Scientist: The target is malate dehydrogenase from Sulfurimonas sp., possibly one domain of it: MAKKKKSIEYSHEQVLFNIDTQEYKLIRFHPDTMSVDVKVINDATKKGVLNIGFAELPRAIKQKLKPQK

The starting antibody Fv, numbered sequentially along each chain, is: VH: EVQLVESGGGLVQPGGSLRLSCAASGFTFSDYKMHWVRQAPGKGLEWVGALSIFGRTYYNSNLKSRFTISRDTSKNTVYLQMNSLRAEDTAVYYCARDGNSAGRLFFEYWGQGTLVTVSS VL: DIQMTQSPSSLSASVGDRVTITCRASESVYKALSWYQQKPGKAPKLLIYNANNLQSGVPSRFSGSGSGTDFTLTISSLQPEDFATYYCKQHVNNHWTFGQGTKVEIK

A model of the two together, with the target as the first chain:
Amino acid sequence: MAKKKKSIEYSHEQVLFNIDTQEYKLIRFHPDTMSVDVKVINDATKKGVLNIGFAELPRAIKQKLKPQK
Amino acid sequence: EVQLVESGGGLVQPGGSLRLSCAASGFTFSDYKMHWVRQAPGKGLEWVGALSIFGRTYYNSNLKSRFTISRDTSKNTVYLQMNSLRAEDTAVYYCARDGNSAGRLFFEYWGQGTLVTVSS
Amino acid sequence: DIQMTQSPSSLSASVGDRVTITCRASESVYKALSWYQQKPGKAPKLLIYNANNLQSGVPSRFSGSGSGTDFTLTISSLQPEDFATYYCKQHVNNHWTFGQGTKVEIK
């Protein structure tokens, strides 16, 4: 099964940001669904990668990721 | 087993207030967005609002100042506070859990709904 | 707010018919669109996610297509259990919007 690449990797770029008291690392952007994969950095009870909506990101991060047409 | 149970519906007069509850179990509550969706009798689904994993709230612009979503994480419960109720708010109110993983941002789990009737 | 307009609002069809339902967004929602089926007295059930992906346990006669503003749900051969109302939903920009629904009745 051939899988068309629809995501943009960010895990190597050390893109870090805060929402309230939680710190996140950007892992991947999915422009076709307007969502991102993030990892919680400062909470050991939060495992793995979470997917959240693009609009929930801080403004500076959203501007960095603006979708390509 | 994921379960969502709405409660607090009932008969209320126009201009009154009512608070609905959605009790959640079977998953890590703080990892998922929660939504309220309503359906008037014989009508379609209408998104009411959402509570993000960050505690932010988003609302249908048509319902803005009258409805407030909140949570109590110690009780795994989401609330919908409805004020200044009108006859057109008569509906079954559902809570739904949004996804939190890539390719799964959809409402897979829904509660059974709770009926709110606004009538003089 | 992004508006979602479904067409038609209702339709009557026979068992075995091919049924096509459309959903149009007032601005691009990319592929951030899902389709739900609702039977009377029940909560909605997910059928299609990300515009064209079939949810597990959903019969293969259901399919979705589209991107941007124009989306289609197709039932290739209508079965008696497909009598229901169908909704599209978008999830772009922290604003979740349902279409008004399409009621499918058996002729």

Colleague: All structures and outcomes here are computed predictions, plausible but never measured.

Scientist: What comes of the first round, heavy-chain I53F/F54D/A102T with light-chain A32H?

Colleague: It ranks worse than the start. These swaps alter CDR-H2, CDR-H3 and CDR-L1, but neither antibody can be placed reliably on the target, so contacts cannot say why.

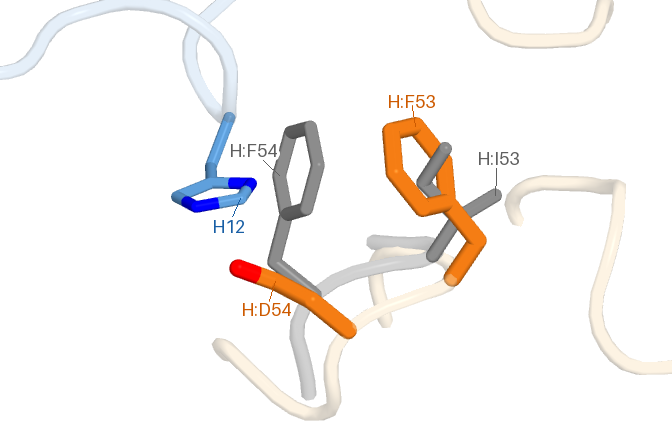
Heavy-chain I53F/F54D with target His12, the old binder overlaid on the new pose; old side chains are gray, new ones orange and target residues blue. The close-ups each come from a single predicted structure, whose polar contacts are dashed; a bond that most other predictions lack is treated as absent in the text.

Scientist: And heavy-chain D31L/L105I/F107I?

Colleague: The modelled interface improves, making this the parent sequence. A definite pose emerges, with Leu31 of CDR-H1 against target Lys46 and Leu50. Leucine plausibly suits their hydrocarbon portions better than aspartate does. The new CDR-H3 isoleucines make no lasting target contact, though they may share the credit.

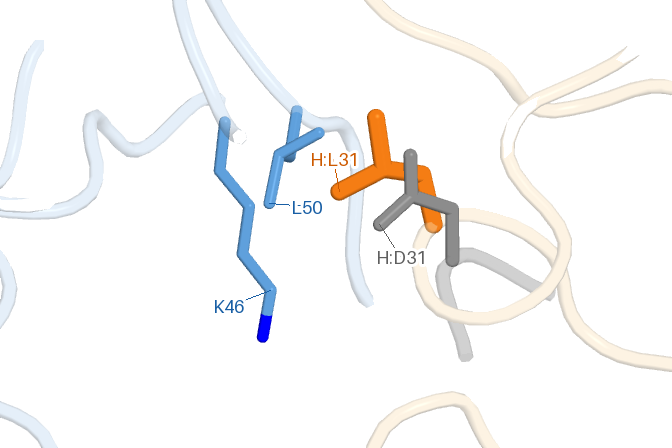
Heavy-chain D31L with target Lys46 and Leu50.

Scientist: What about heavy-chain I53F/S101Y/G103D with light-chain Y30R?

Colleague: That is far inferior by the score. In the parent, heavy-chain Ile53 rests on target Ile52, heavy-chain Ser101 and Gly103 graze target Val49, and light-chain Tyr30 meets target Met34. The variant has no clear pose, perhaps because bulk and charge fit these nonpolar spots poorly.

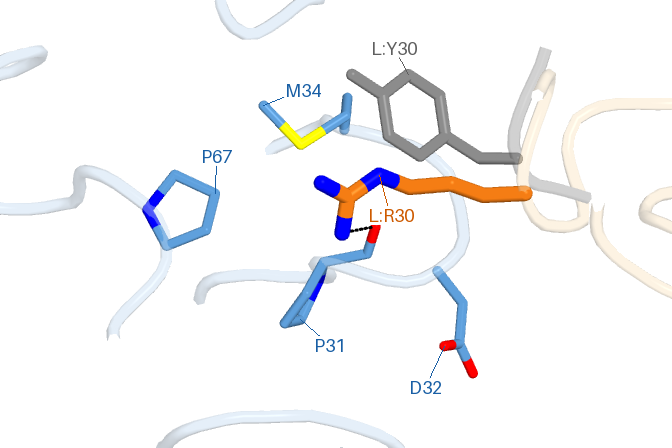
Light-chain Y30R with target Pro31, Asp32 and Met34.

Scientist: How does heavy-chain S30A/S52A/R104Q fare?

Colleague: It ranks far worse, and its placement is uncertain. The serines, in CDR-H1 and CDR-H2, only brush target Lys46 and Glu56 respectively, and Arg104 of CDR-H3 has no stable partner. Such faint contacts don't explain the drop.

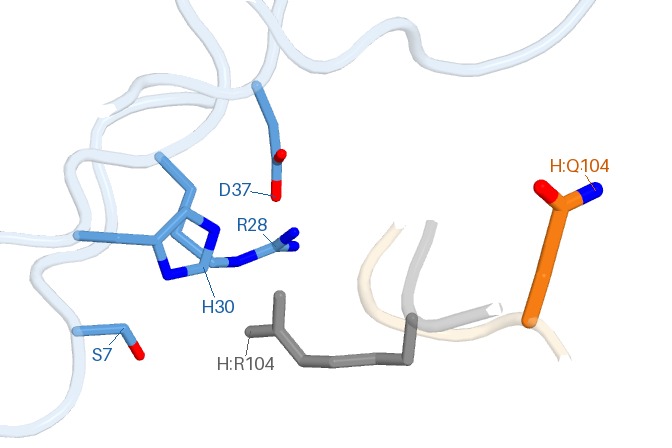
Heavy-chain R104Q overlaid on the parent pose, with target Arg28, His30 and Asp37.

Scientist: And heavy-chain F54M/R56L/N100D with light-chain Y30F?

Colleague: This is predicted to weaken binding greatly. In the parent, heavy-chain Phe54 nestles among target Ile19, Tyr24, Ile52 and Glu56. Heavy-chain Arg56 salt-bridges that glutamate and hydrogen-bonds its backbone, while heavy-chain Asn100 touches target Asn51. Losing both the ring and the positive charge may be why no pose settles.

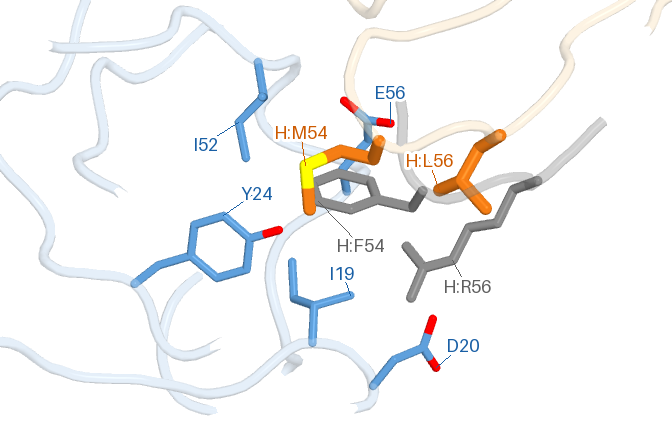
Heavy-chain F54M/R56L with target Ile19, Tyr24, Ile52 and Glu56.

Scientist: What of heavy-chain G103Y/R104Q with light-chain K31R?

Colleague: It is inferior by the score, with no dependable pose. Light-chain Lys31 lies against target Asp32, their backbones hydrogen-bonded. Arginine could keep that bond, so crowding by heavy-chain Tyr103 near target Val49 is one possible cause.

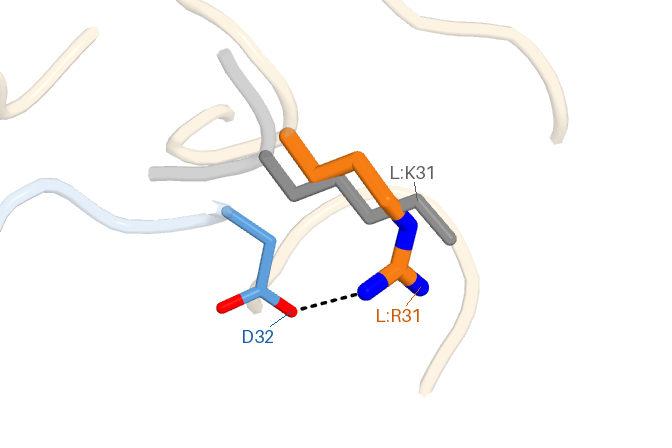
Light-chain K31R with target Asp32.

Scientist: This round pairs heavy-chain F54Y/Y58W with light-chain Y30F/K31N. What happens?

Colleague: The modelled interface deteriorates sharply and loses definition. Heavy-chain Tyr58 hydrogen-bonds target Glu56 in the parent. Tryptophan lacks its hydroxyl, while F54Y adds one at a largely nonpolar patch, so these conservative-looking swaps may misplace polar groups.

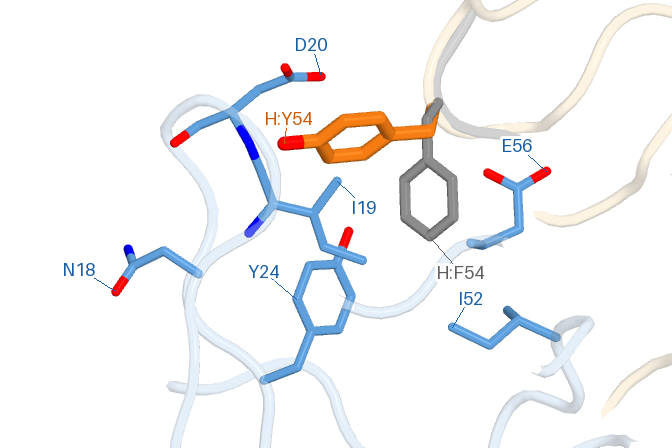
Heavy-chain F54Y overlaid on the parent pose, with target Ile19, Tyr24, Ile52 and Glu56.

Scientist: And heavy-chain Y58K/A102L/G103F with light-chain Y30F?

Colleague: That ranks far worse. In the parent, Ala102 of CDR-H3 sits against target Val49 and Leu50, bonding backbone to backbone with the valine. Larger side chains may prevent that close approach, though the variant's position is too uncertain to tell.

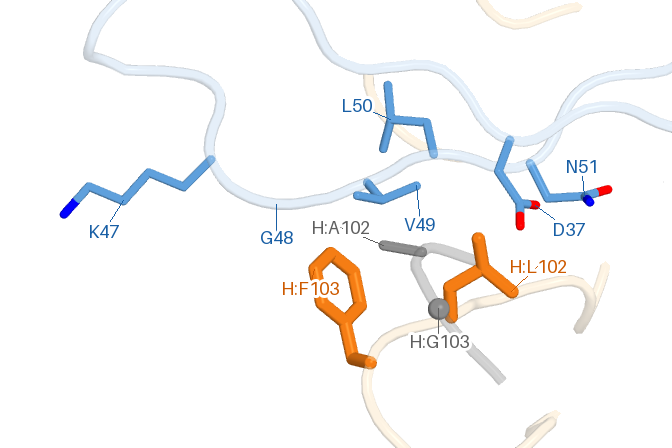
Heavy-chain A102L/G103F with target Val49, Leu50 and Asn51.

Scientist: How about heavy-chain S30R/N100S/R104Y with light-chain Y30I?

Colleague: Binding is predicted to weaken substantially, and the pose is unresolved. Heavy-chain Arg30 could repel target Lys46, and the other swaps may disturb packing on target Asn51 and Met34.

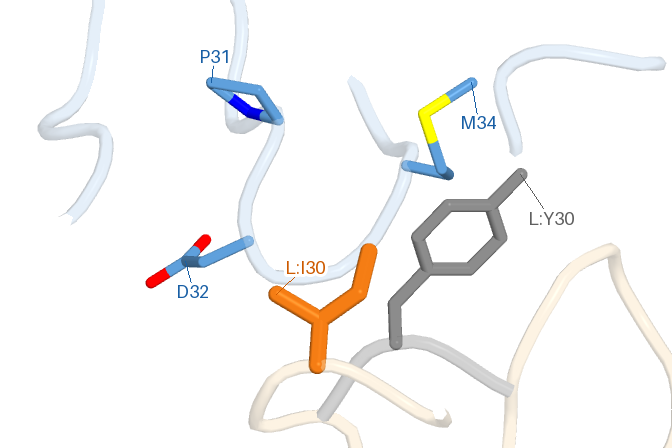
Light-chain Y30I with target Pro31, Asp32 and Met34.

Scientist: What does heavy-chain F54L/N100T/S101L/A102L do?

Colleague: It ranks worse, without a trustworthy pose. Leucine keeps heavy-chain position 54 hydrophobic but lacks a flat ring to lay near target Tyr24. The CDR-H3 swaps may also crowd the target stretch from Val49 to Asn51.

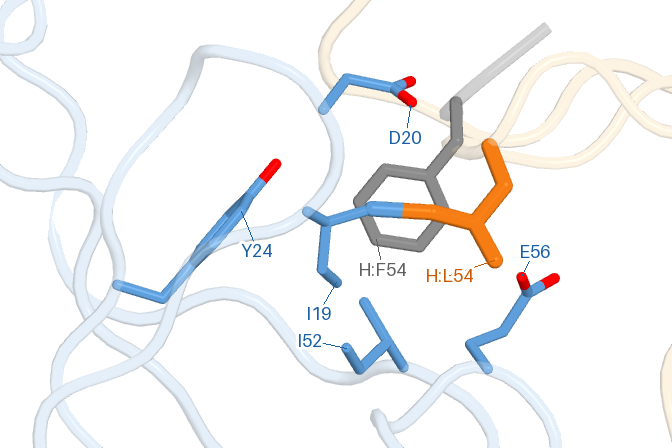
Heavy-chain F54L with target Ile19, Tyr24 and Ile52.

Scientist: And heavy-chain S52T/F54W with light-chain Y30N?

Colleague: By the score it is much inferior, and its contacts can't be assigned. Tryptophan may be too large for the phenylalanine's site, and polar asparagine is probably a poorer partner than tyrosine for target Met34.

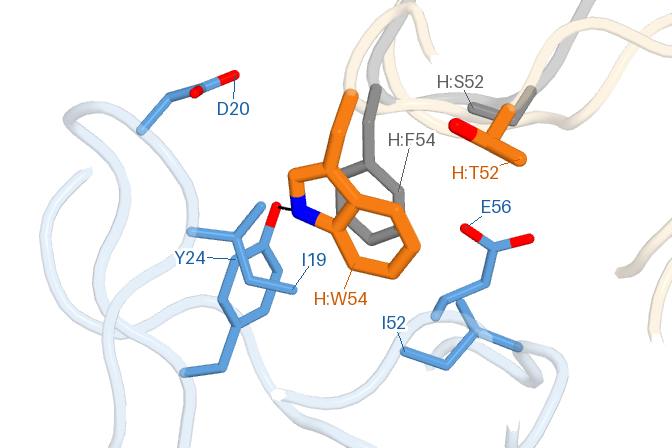
Heavy-chain S52T/F54W with target Ile19, Tyr24, Ile52 and Glu56.

Scientist: What follows from heavy-chain S52D/R56G with light-chain N94D?

Colleague: The modelled interface deteriorates badly. All three parent residues reach target Glu56, including Asn94 of CDR-L3 through a hydrogen bond. Removing the arginine and adding two carboxylates likely repels that glutamate, and no firm pose remains.

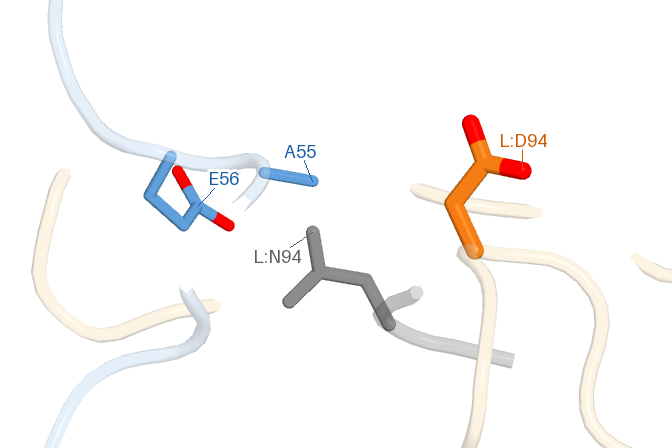
Light-chain N94D overlaid on the parent pose, with target Ala55 and Glu56.

Scientist: And heavy-chain I53V with light-chain Y30L/N94L?

Colleague: It ranks better and becomes the parent sequence. Light-chain Leu30 keeps the contact with target Met34 and adds target Asp32. Light-chain Leu94 gives up the hydrogen bond but lies against target Gly53 and Glu56, while the shorter heavy-chain Val53 only skims target Ile52. Broader light-chain packing may outweigh those losses, though no swap is isolated.

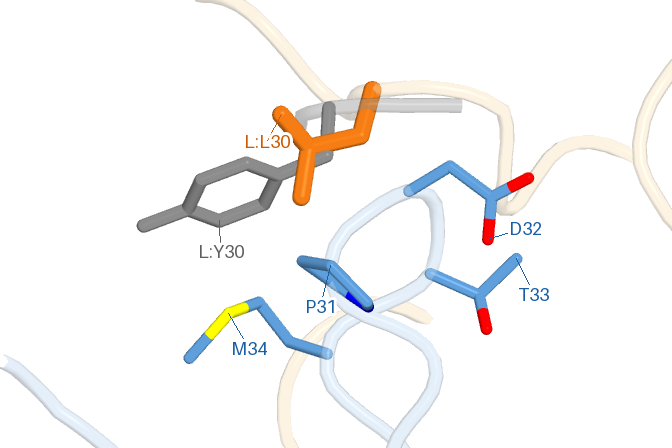
Light-chain Y30L with target Asp32, Thr33 and Met34.

Scientist: What about heavy-chain S101G/A102G/F106A with light-chain N52D?

Colleague: This is predicted to strengthen binding greatly, and is the new parent sequence. Heavy-chain Gly101 grazes target Val49 and Leu50, where the serine by now has no steady contact. Heavy-chain Gly102 brushes only the valine, where alanine brushes both. Neither heavy-chain position 106 nor light-chain position 52, in CDR-L2, engages the target before or after.

The larger changes lie elsewhere. Heavy-chain Ser30 gains a hydrogen bond to target Lys46, heavy-chain Lys33 salt-bridges target Glu56, and heavy-chain Val53 settles onto target Ile52. Meanwhile heavy-chain Ser52, Arg56 and Tyr58 lose their hydrogen bonds to the glutamate. A slimmer, more flexible CDR-H3 may let the antibody reseat.

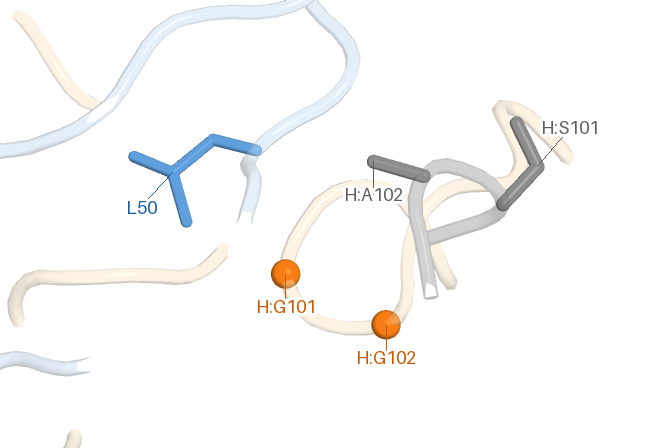
Heavy-chain S101G/A102G with target Leu50, the old binder overlaid on the new pose.

Scientist: And heavy-chain Y58M/G101H with light-chain K31W?

Colleague: That ranks far worse, with no secure placement. It removes the tyrosine ring resting on target Glu56 and restores bulk near target Val49 and Leu50. Tryptophan might also disturb the backbone bond to target Asp32.

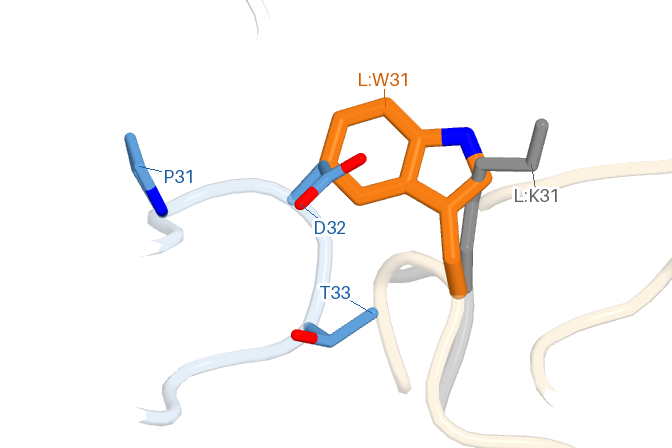
Light-chain K31W overlaid on the parent pose, with target Pro31, Asp32 and Thr33.

Scientist: Which design is best overall?

Colleague: The one carrying heavy-chain D31L/I53V/S101G/A102G/L105I/F106A/F107I and light-chain Y30L/N52D/N94L. It ranks far better than the start, with a confidently modelled interface: VH: EVQLVESGGGLVQPGGSLRLSCAASGFTFSLYKMHWVRQAPGKGLEWVGALSVFGRTYYNSNLKSRFTISRDTSKNTVYLQMNSLRAEDTAVYYCARDGNGGGRIAIEYWGQGTLVTVSS VL: DIQMTQSPSSLSASVGDRVTITCRASESVLKALSWYQQKPGKAPKLLIYNADNLQSGVPSRFSGSGSGTDFTLTISSLQPEDFATYYCKQHVNLHWTFGQGTKVEIK

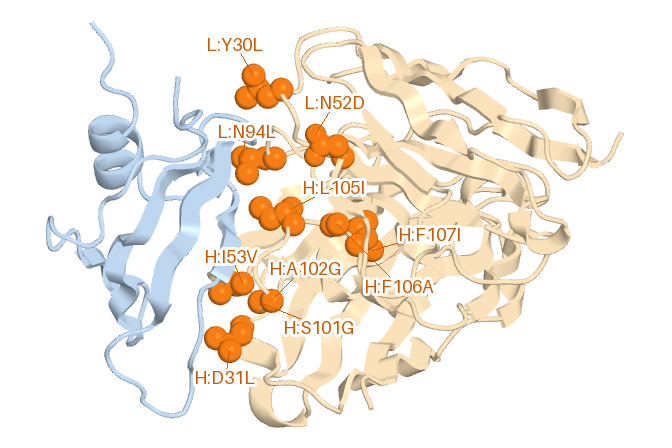
The final complex, target pale blue and binder pale orange, with side chains that differ from the start as orange spheres.

Scientist: So what does this target want from a binder?

Colleague: The predictions favor nonpolar packing supported by backbone hydrogen bonds. Heavy-chain Phe54 covers target Phe17, Ile19, Tyr24 and Ile52, with heavy-chain Val53 and Ile105 also on that last isoleucine. Heavy-chain Leu31 meets target Lys46 and Leu50, light-chain Leu30 and Val92 meet target Met34, and light-chain Ala32 and Asn50 meet target Thr33. Backbone bonds join heavy-chain Asn100 to target Asn51 and light-chain Lys31 to target Asp32.

They also favor a positive partner for target Glu56, here heavy-chain Lys33, with heavy-chain Tyr58 and light-chain Leu94 packed alongside. A small hydrogen-bonding residue suits heavy-chain position 30, and glycines suit heavy-chain positions 101 and 102. They disfavor replacing heavy-chain Phe54, adding bulk at heavy-chain positions 101 to 103, and placing acids near target Glu56, though each lesson is inferred from swaps made in groups.